Student: The target is 5-carboxymethyl-2-hydroxymuconate Delta-isomerase from Phyllobacteriaceae, with this sequence: MPHITIEYSAGSSRRIDIDALARAVHSAAQSSGHFAPNVVRTFAQEANFSCVADEADDNCFVQIIMRMAPGRTREVRKEISQLVFAAAAYAVAKELERGRLGLRIDITESDPELSVSRNTLPL

The starting design is an 82-residue minibinder: MDEEDEEEIEREFRRNAEFFERLVEIAKEEMKKNHLDLDLAIELAAEVMGNHMTGFGDFNDPRTKRYAEYLKKKFREKLGEQ

Predicted structure:
Amino acid sequence: MPHITIEYSAGSSRRIDIDALARAVHSAAQSSGHFAPNVVRTFAQEANFSCVADEADDNCFVQIIMRMAPGRTREVRKEISQLVFAAAAYAVAKELERGRLGLRIDITESDPELSVSRNTLPL
Amino acid sequence: MDEEDEEEIEREFRRNAEFFERLVEIAKEEMKKNHLDLDLAIELAAEVMGNHMTGFGDFNDPRTKRYAEYLKKKFREKLGEQ
Repeated sequence: MPHITIEYSAGSSRRIDIDALARAVHSAAQSSGHFAPNVVRTFAQEANFSCVADEADDNCFVQIIMRMAPGRTREVRKEISQLVFAAAAYAVAKELERGRLGLRIDITESDPELSVSRNTLPL
Repeated sequence: MDEEDEEEIEREFRRNAEFFERLVEIAKEEMKKNHLDLDLAIELAAEVMGNHMTGFGDFNDPRTKRYAEYLKKKFREKLGEQ
């Protein structure tokens, strides 16, 4: 049950289509082949304040945190991170090409004994 | 790039062929959604594939750059198809 949080620096939405980015990340995770259908949850949120590198006005940074249940090998987690990163990179390709954007993904694992959930969303 | 370097990259590429095909699928979908030109799409795919094959997360790593440069032809073959 992966939960994906996309955090982006203040002002990034002026140059990045955040909806397109979030949809690309969500779709790549769902189509990765490593999750059950319809279990991916994707959120995007803007930092209230941020300092990016040399603090040039046009600097943007996007970080993606995927939290998932344990049990996948390191090789599978590496594959997931790289596929999702690729989808994100394509969605923000113009800003990457401009040289004004940092993009990063990291994976974490949850402890299922410390998680409680009830899901009434359709499958 | 000499013959030994190319043989090394080809060997590692074969070991990662399934990932390559998955990355091609993503590239095709995202190129259409984001209206990216072919050269940019090839460059991004080659960089991700190079990162995957070398294991270094920094795309500025010289080995990752060498792999990515070699891999552009493979992505051009796949992404240039109609």

Where do they meet?

Tutor: The site is mostly helical, spanning target residues from Ala20 to Ser32 and from Lys78 to Glu97. Several alanines lie among Leu83, Phe85 and Tyr90, with charged residues toward the ends. Everything said here about binding comes from a computed assessment of a predicted structure, and nothing is measured.

Student: The first design changes alanine 41 to tyrosine and asparagine 51 to glutamine, in the binder's second helix. The Ala41 backbone hydrogen-bonds to target Tyr90, and Asn51 bonds to target Gln82. What consequence does this have for predicted binding?

Tutor: Predicted binding becomes far weaker, so the start remains the incumbent, the best design so far. No reliable bound arrangement emerges. Tyrosine may crowd target Tyr90, or the longer glutamine may misplace its amide.

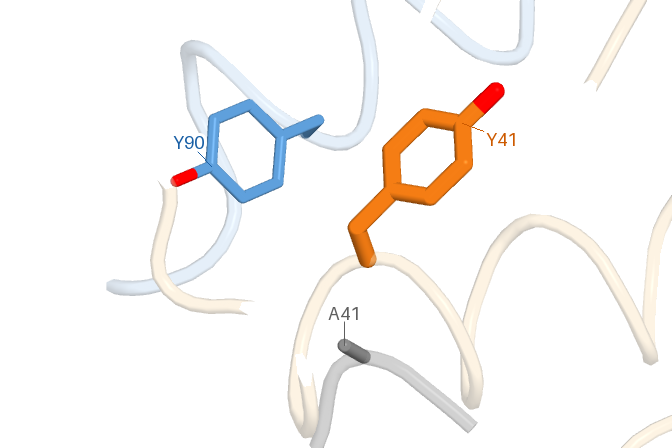
Binder alanine 41 to tyrosine beside target Tyr90, with the old side chain gray, the new one orange and the target blue. These views use one predicted model apiece and draw its polar contacts as dashes; the discussion ignores those that don't recur across predictions.

Student: Binder Phe19, in the first helix, rests against target Glu79, Gln82 and Leu83. Does phenylalanine 19 to arginine weaken modelled binding?

Tutor: Yes, the prediction is weaker, and the binder's placement becomes uncertain. Arginine could in principle pair with a glutamate, but that apparently cannot replace a flat ring lying against a leucine.

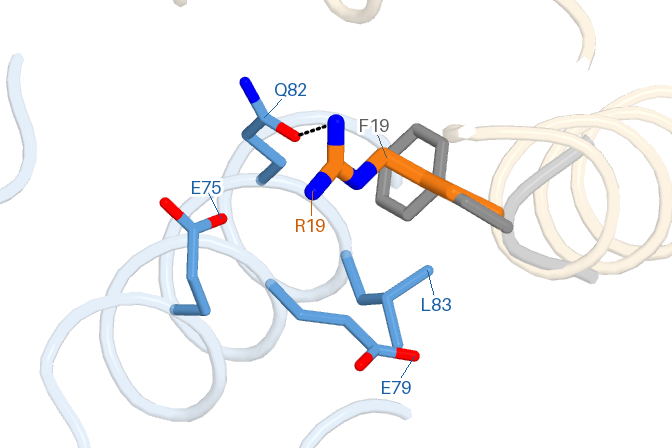
Binder phenylalanine 19 to arginine, with target Glu75, Glu79, Gln82 and Leu83.

Student: Next come asparagine 34 to serine and alanine 41 to valine. Binder Asn34, in the loop after the first helix, grazes target Tyr90, Ala91 and Lys94, while Ala41 has its backbone bond. Is the effect on predicted affinity positive, negative or null?

Tutor: About null in the prediction, so neither edit is kept. Binder Ser34 makes no lasting contact. Binder Val41 and Ile26 now lean on target Tyr90, while binder Leu36 loses its packing, so gains and losses may cancel.

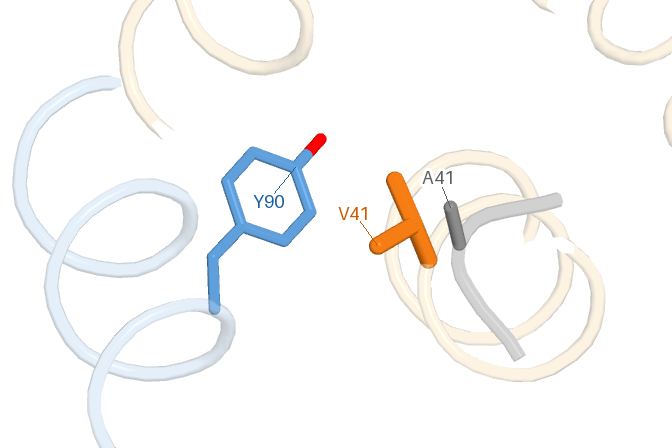
Binder alanine 41 to valine, with target Tyr90.

Student: Binder Ala27, in the first helix, touches target Tyr90, and Ala45, in the second, bonds to it through the backbone. What follows from alanine 27 to leucine with alanine 45 to valine?

Tutor: Computed binding becomes much weaker, with no dependable pose. Two branched side chains may be awkward to fit around that ring, though either edit alone could be responsible.

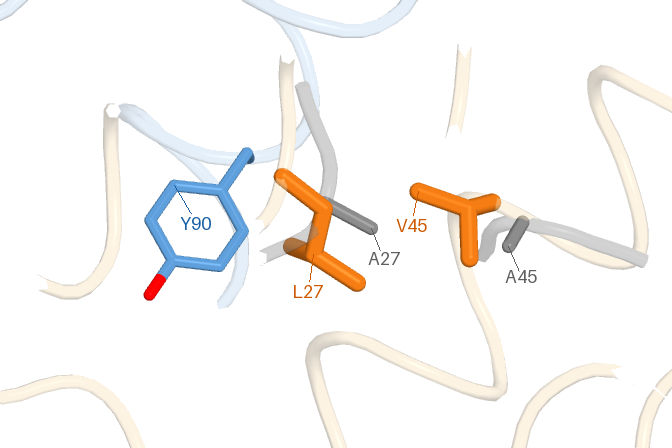
Binder alanine 27 to leucine and alanine 45 to valine, with target Tyr90.

Student: Binder Leu23, in the first helix, brushes target Leu83 and Ala86, and loop residue Leu36 lies against target Tyr90 and Ala93. Does leucine 23 to isoleucine with leucine 36 to arginine weaken predicted binding?

Tutor: Yes, it is predicted to, and the complex is no longer well defined. A charge on that nonpolar patch may be costly, or isoleucine's branching may disturb the helix.

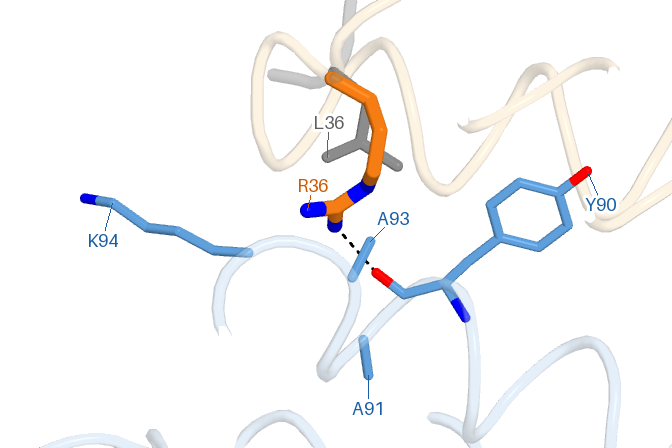
Binder leucine 36 to arginine, with target Tyr90, Ala91, Ala93 and Lys94.

Student: Take alanine 27 to tyrosine alone, replacing the methyl that touches target Tyr90. Is the modelled effect positive, negative or null?

Tutor: Strongly positive for predicted affinity, and this becomes the incumbent. Binder Tyr27 packs against target Ala86 and Tyr90 and hydrogen-bonds to the Ala86 backbone. Target Tyr90 gains binder Met31 and Asn34 as partners, giving up its bonds to binder Ala41 and Ala45 and its packing with Leu44. The small target alanine probably leaves room for a ring to lie close and a hydroxyl to reach the main chain.

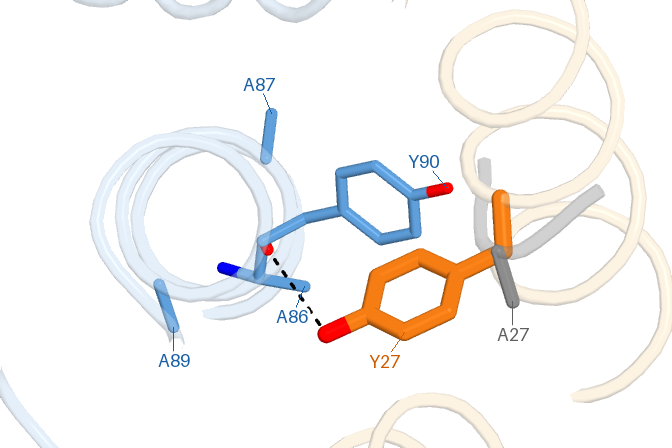
Binder alanine 27 to tyrosine, with target Ala86, Ala87, Ala89 and Tyr90.

Student: On that incumbent come isoleucine 26 to leucine and glutamate 30 to leucine, in the first helix. Ile26 contacts target Leu83 and Ala87, and Glu30 contacts target Ala24 and Tyr90. What happens to expected binding?

Tutor: It is predicted to strengthen, and both edits carry forward. Binder Leu26 adds target Ala28, and Leu30 adds target Ala87. Leucine plausibly suits this alanine-rich surface better than a carboxylate that prefers water, but the credit cannot be divided.

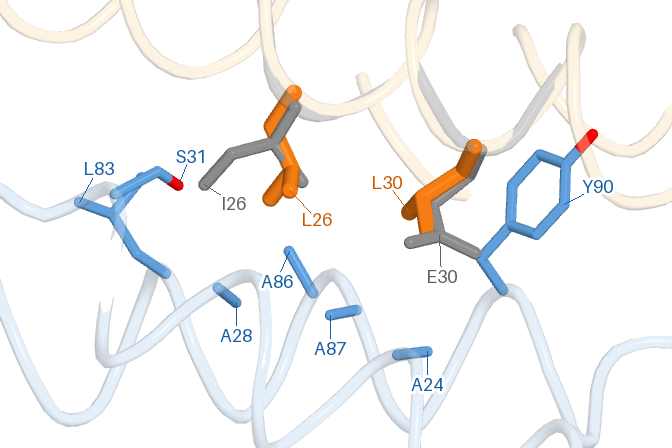
Binder isoleucine 26 to leucine and glutamate 30 to leucine, with target Ala24, Ala28, Leu83, Ala87 and Tyr90.

Student: Binder Leu26 now spans target Ala28, Leu83 and Ala87. Does leucine 26 to alanine weaken computed binding?

Tutor: Yes, the predicted loss is large. Binder Ala26 keeps no steady contact, and Leu30 also loses target Ala24. A methyl seems too short to fill the space between the target helices.

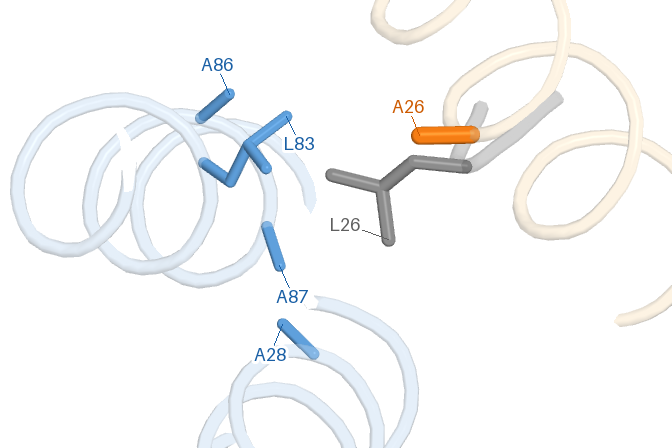
Binder leucine 26 to alanine, with target Ala28, Leu83, Ala86 and Ala87.

Student: Binder Arg22, in the first helix, hydrogen-bonds to target His34 and the Ser32 backbone, forms a salt bridge with target Glu79 and leans on Leu83. Binder Tyr27 holds target Ala86 and Tyr90. Which way does arginine 22 to histidine with tyrosine 27 to alanine move predicted affinity?

Tutor: The computed effect is strongly negative. Binder His22 keeps only target Leu83, and Ala27 only target Tyr90. The backbone bonds from binder Ala41 and Ala45 return without rescuing the design. Undoing the tyrosine likely explains much of this, leaving histidine's share unknown.

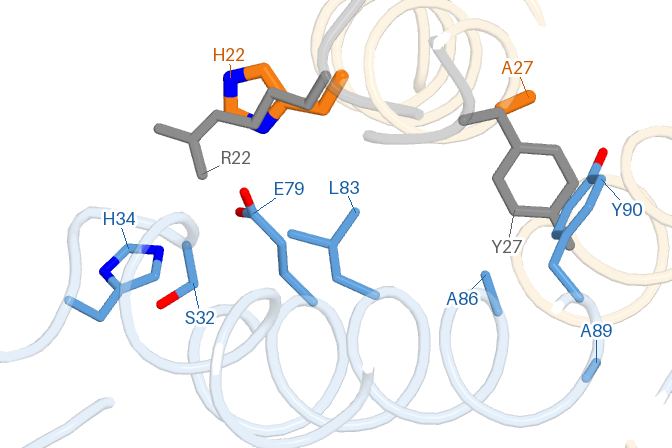
Binder arginine 22 to histidine and tyrosine 27 to alanine, with target Ser32, His34, Glu79, Leu83, Ala86 and Tyr90.

Student: What is the consequence of leucine 26 to phenylalanine with glycine 55 to valine? Binder Leu26 sits on target Ala28, Leu83 and Ala87, and Gly55, in the loop after the second helix, skims target Lys78.

Tutor: Modelled binding becomes far weaker, and the binder finds no convincing position. The ring may be too bulky there, or the loop may need glycine's backbone freedom.

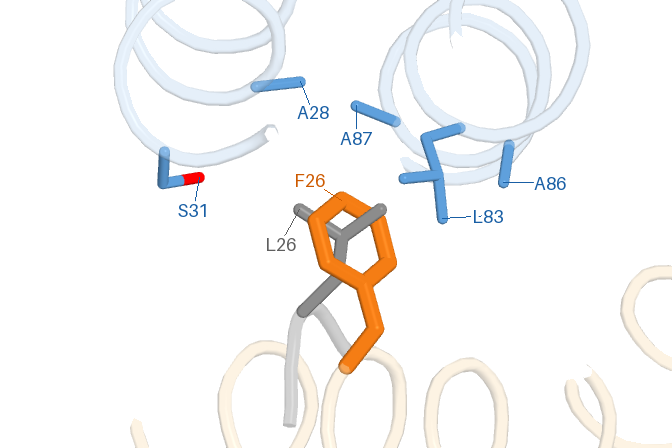
Binder leucine 26 to phenylalanine, with target Ala28, Ser31, Leu83, Ala86 and Ala87.

Student: Binder Leu30 covers target Ala24, Ala87 and Tyr90, and binder Leu36 covers target Tyr90 and Ala93. Does leucine 30 to phenylalanine with leucine 36 to phenylalanine weaken predicted binding?

Tutor: Yes, the prediction drops sharply, with no trustworthy pose. Both positions stay hydrophobic, which suggests a problem of size or shape at one or both.

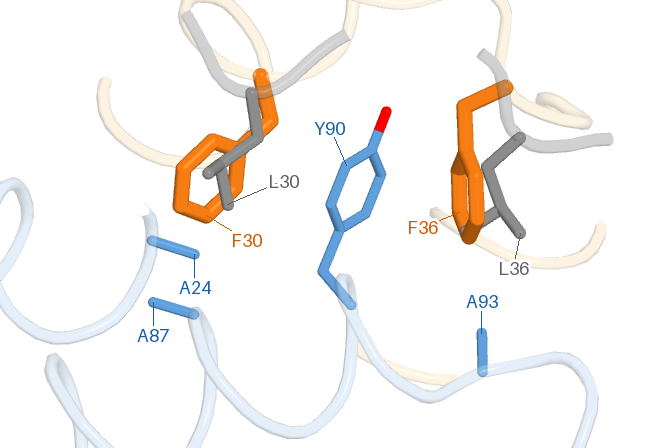
Binder leucine 30 to phenylalanine and leucine 36 to phenylalanine, with target Ala24, Ala87, Tyr90 and Ala93.

Student: In the second helix, binder Leu40 meets target Ala93 and Glu97, while Ala41 now only grazes target Tyr90. Is leucine 40 to glutamate with alanine 41 to valine positive, negative or null?

Tutor: Strongly negative for expected affinity. Binder Glu40 forms a salt bridge with target Lys94, and Val41 touches target Tyr90. However, the leucine's packing disappears, binder Leu44 loses target Ala93, and binder Asn51 loses its bond to target Gln82. Since valine is tolerated in an earlier pairing, glutamate is the likelier cause: an exposed salt bridge may not repay lost packing.

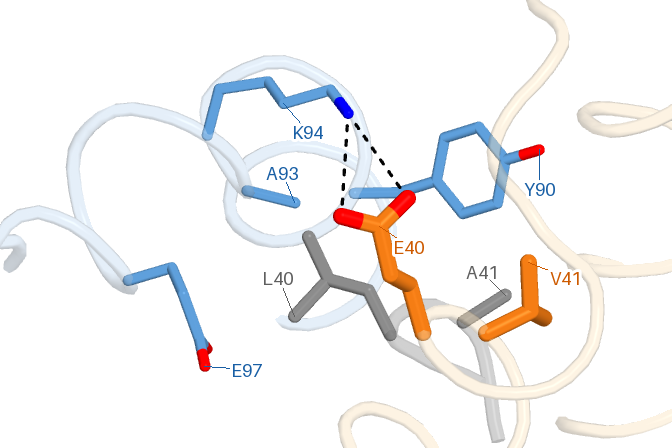
Binder leucine 40 to glutamate and alanine 41 to valine, with target Tyr90, Ala93, Lys94 and Glu97.

Student: What does leucine 40 to phenylalanine do alone, at that same contact with target Ala93 and Glu97?

Tutor: Predicted binding becomes weaker. Binder Phe40 keeps both partners and adds target Leu96, but binder Leu26 and Leu30 lose target Ala28 and Ala24, respectively. The ring may tilt the binder, buying a local contact at the first helix's expense.

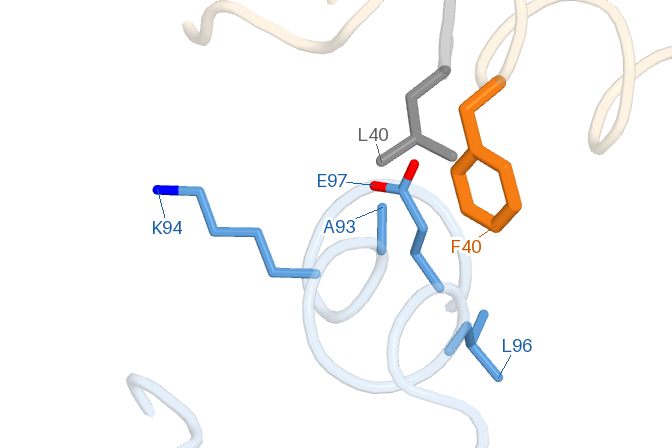
Binder leucine 40 to phenylalanine, with target Ala93, Lys94, Leu96 and Glu97.

Student: Binder Phe19 still lies on target Glu79, Gln82 and Leu83, with binder Gly55 just reaching target Lys78. Does phenylalanine 19 to tryptophan with glycine 55 to aspartate weaken modelled binding?

Tutor: Yes, it is predicted to be much weaker, and the pose is too uncertain to read contacts. Tryptophan may be oversized, or losing glycine may strain the loop despite the nearby positive charge.

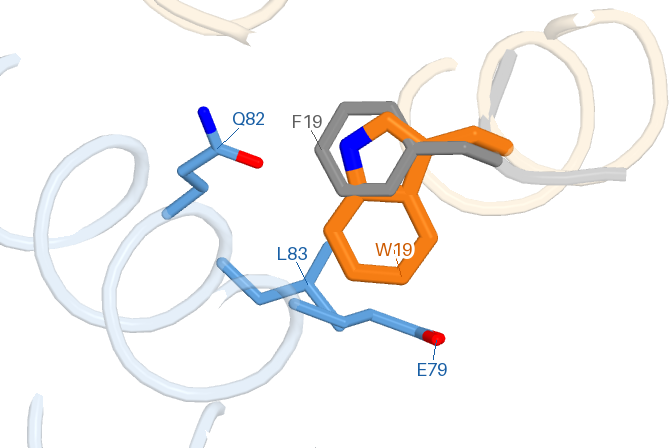
Binder phenylalanine 19 to tryptophan, overlaid on the incumbent's pose, with target Glu79, Gln82 and Leu83.

Student: Now consider leucine 26 to isoleucine with histidine 35 to proline. Binder Leu26 contacts target Ala28, Leu83 and Ala87, and loop residue His35 brushes target Tyr90. Is the effect positive, negative or null?

Tutor: Positive for computed affinity, and both edits enter the incumbent. Binder Ile26 keeps target Ala28 and Leu83, and Pro35 hardly touches the target. Binder Leu36 gains a backbone bond to target Tyr90, and binder Val48 and His52 gain packing with target Gln82 and Glu79, respectively, although binder Arg22 loses its salt bridge. Proline may steady the loop, but neither edit is seen alone.

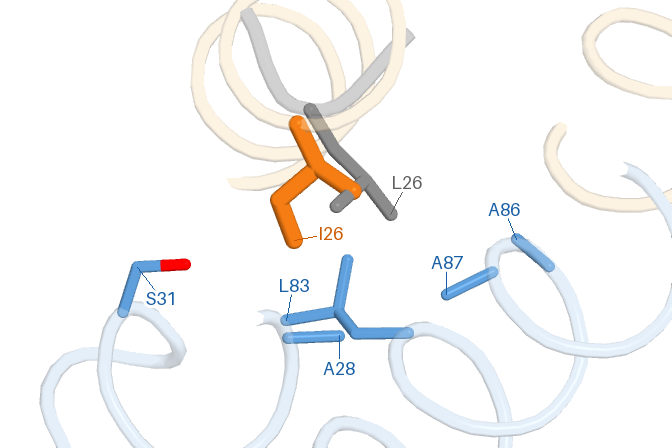
Binder leucine 26 to isoleucine, with target Ala28, Ser31, Leu83, Ala86 and Ala87.

Student: Binder Tyr27 bonds to target Ala86 and lies against target Tyr90, which binder Pro35 only skims. What comes of tyrosine 27 to isoleucine with proline 35 to phenylalanine?

Tutor: Expected binding becomes far weaker. Binder Ile27 retains target Tyr90 but loses Ala86, binder Phe35 remains peripheral, and Leu44 loses target Ala93. This fits a need for tyrosine's reach and hydroxyl, though removing proline may contribute.

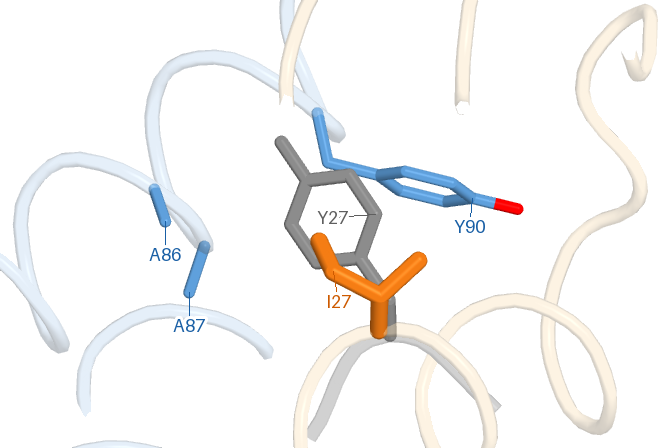
Binder tyrosine 27 to isoleucine, with target Ala86, Ala87 and Tyr90.

Student: Binder Val48, in the second helix, sits against target Gln82 and Ala86. Does valine 48 to isoleucine weaken predicted binding?

Tutor: No, the prediction looks about the same, and valine stays. Binder Ile48 keeps target Ala86 and trades Gln82 for Phe85, while binder His52 loses target Glu79. The extra carbon seems merely to redistribute contacts.

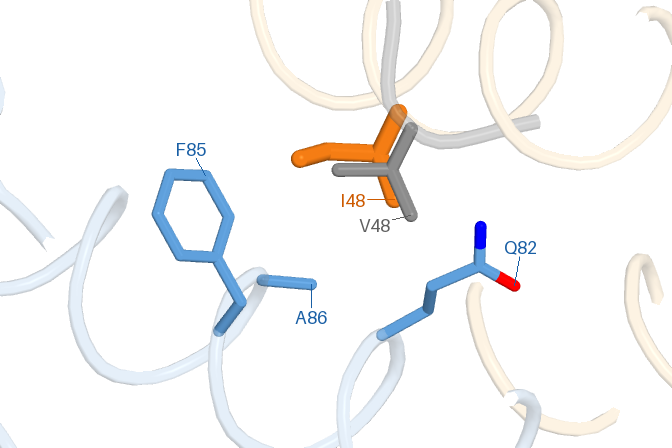
Binder valine 48 to isoleucine, with target Gln82, Phe85 and Ala86.

Student: Binder Leu36 packs against target Tyr90 and Ala93, and its backbone bonds to that tyrosine. Is leucine 36 to serine positive, negative or null?

Tutor: Negative for modelled affinity. Binder Ser36 still touches target Tyr90, but the bond and the contact with target Ala93 vanish. Leucine's nonpolar bulk probably anchors this loop.

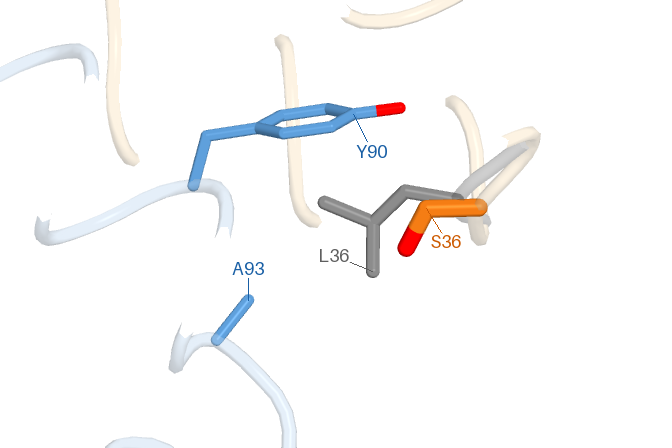
Binder leucine 36 to serine, with target Tyr90 and Ala93.

Student: Binder Leu23 lightly touches target Leu83 and Ala86. Binder His52, in the second helix, contacts target Glu79 and hydrogen-bonds to Gln82. What consequence does leucine 23 to tryptophan with histidine 52 to aspartate have?

Tutor: Predicted binding becomes far weaker, without a settled pose. Tryptophan may not fit, and aspartate may repel target Glu79, but the two effects cannot be separated.

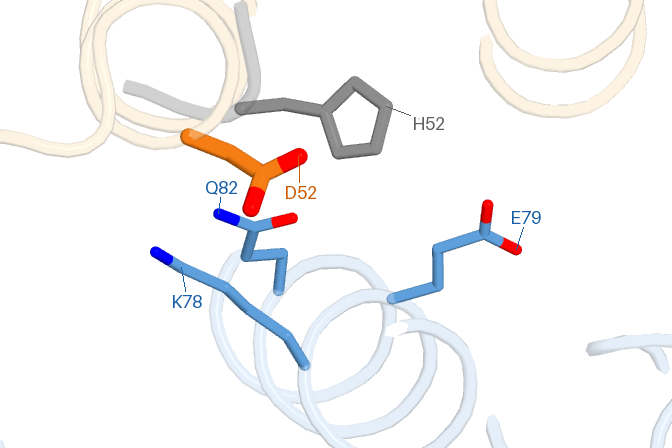
Binder histidine 52 to aspartate, overlaid on the incumbent's pose, with target Lys78, Glu79 and Gln82.

Student: Which design is best overall?

Tutor: The incumbent carrying alanine 27 to tyrosine, glutamate 30 to leucine and histidine 35 to proline, with position 26 back at isoleucine. It is predicted to bind far better than the start, through a confidently modelled interface. Its sequence is: MDEEDEEEIEREFRRNAEFFERLVEIYKELMKKNPLDLDLAIELAAEVMGNHMTGFGDFNDPRTKRYAEYLKKKFREKLGEQ

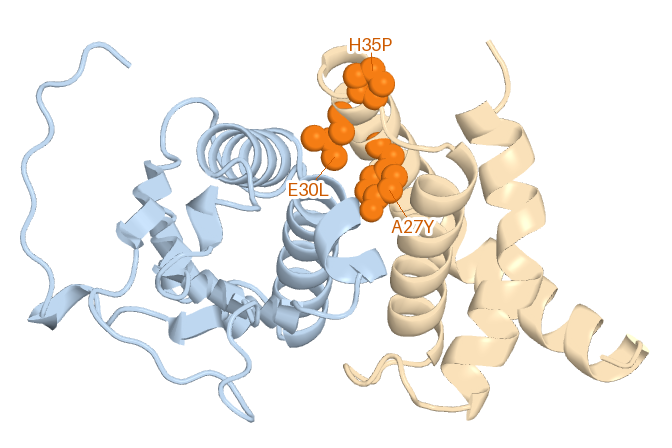
The final complex, with the target pale blue, the binder pale orange and side chains that differ from the start as orange spheres.

Student: What does this target want from a binder?

Tutor: The predictions favor close nonpolar packing over the target's alanines and around its Leu83 and Tyr90. The clearest preference is tyrosine at binder position 27, reaching the backbone of target Ala86. Around it, they favor medium aliphatic side chains on the binder: isoleucine or leucine at 26, leucine at 30, 36 and 40, and valine or isoleucine at 48. Proline at 35 may support the loop. Near target Glu79, Gln82 and Leu83, the best design retains binder Phe19, Arg22, Asn51 and His52, with Gly55 just beyond.

The predictions disfavor shrinking binder position 26 to alanine or 36 to serine, putting arginine at 19, and enlarging 40 to phenylalanine. Paired edits also suggest caution with charges at 36 and 40, rings at 26, 30 and 36, and replacements for Gly55. A new contact seems worthwhile only when it outweighs whatever packing it disturbs elsewhere.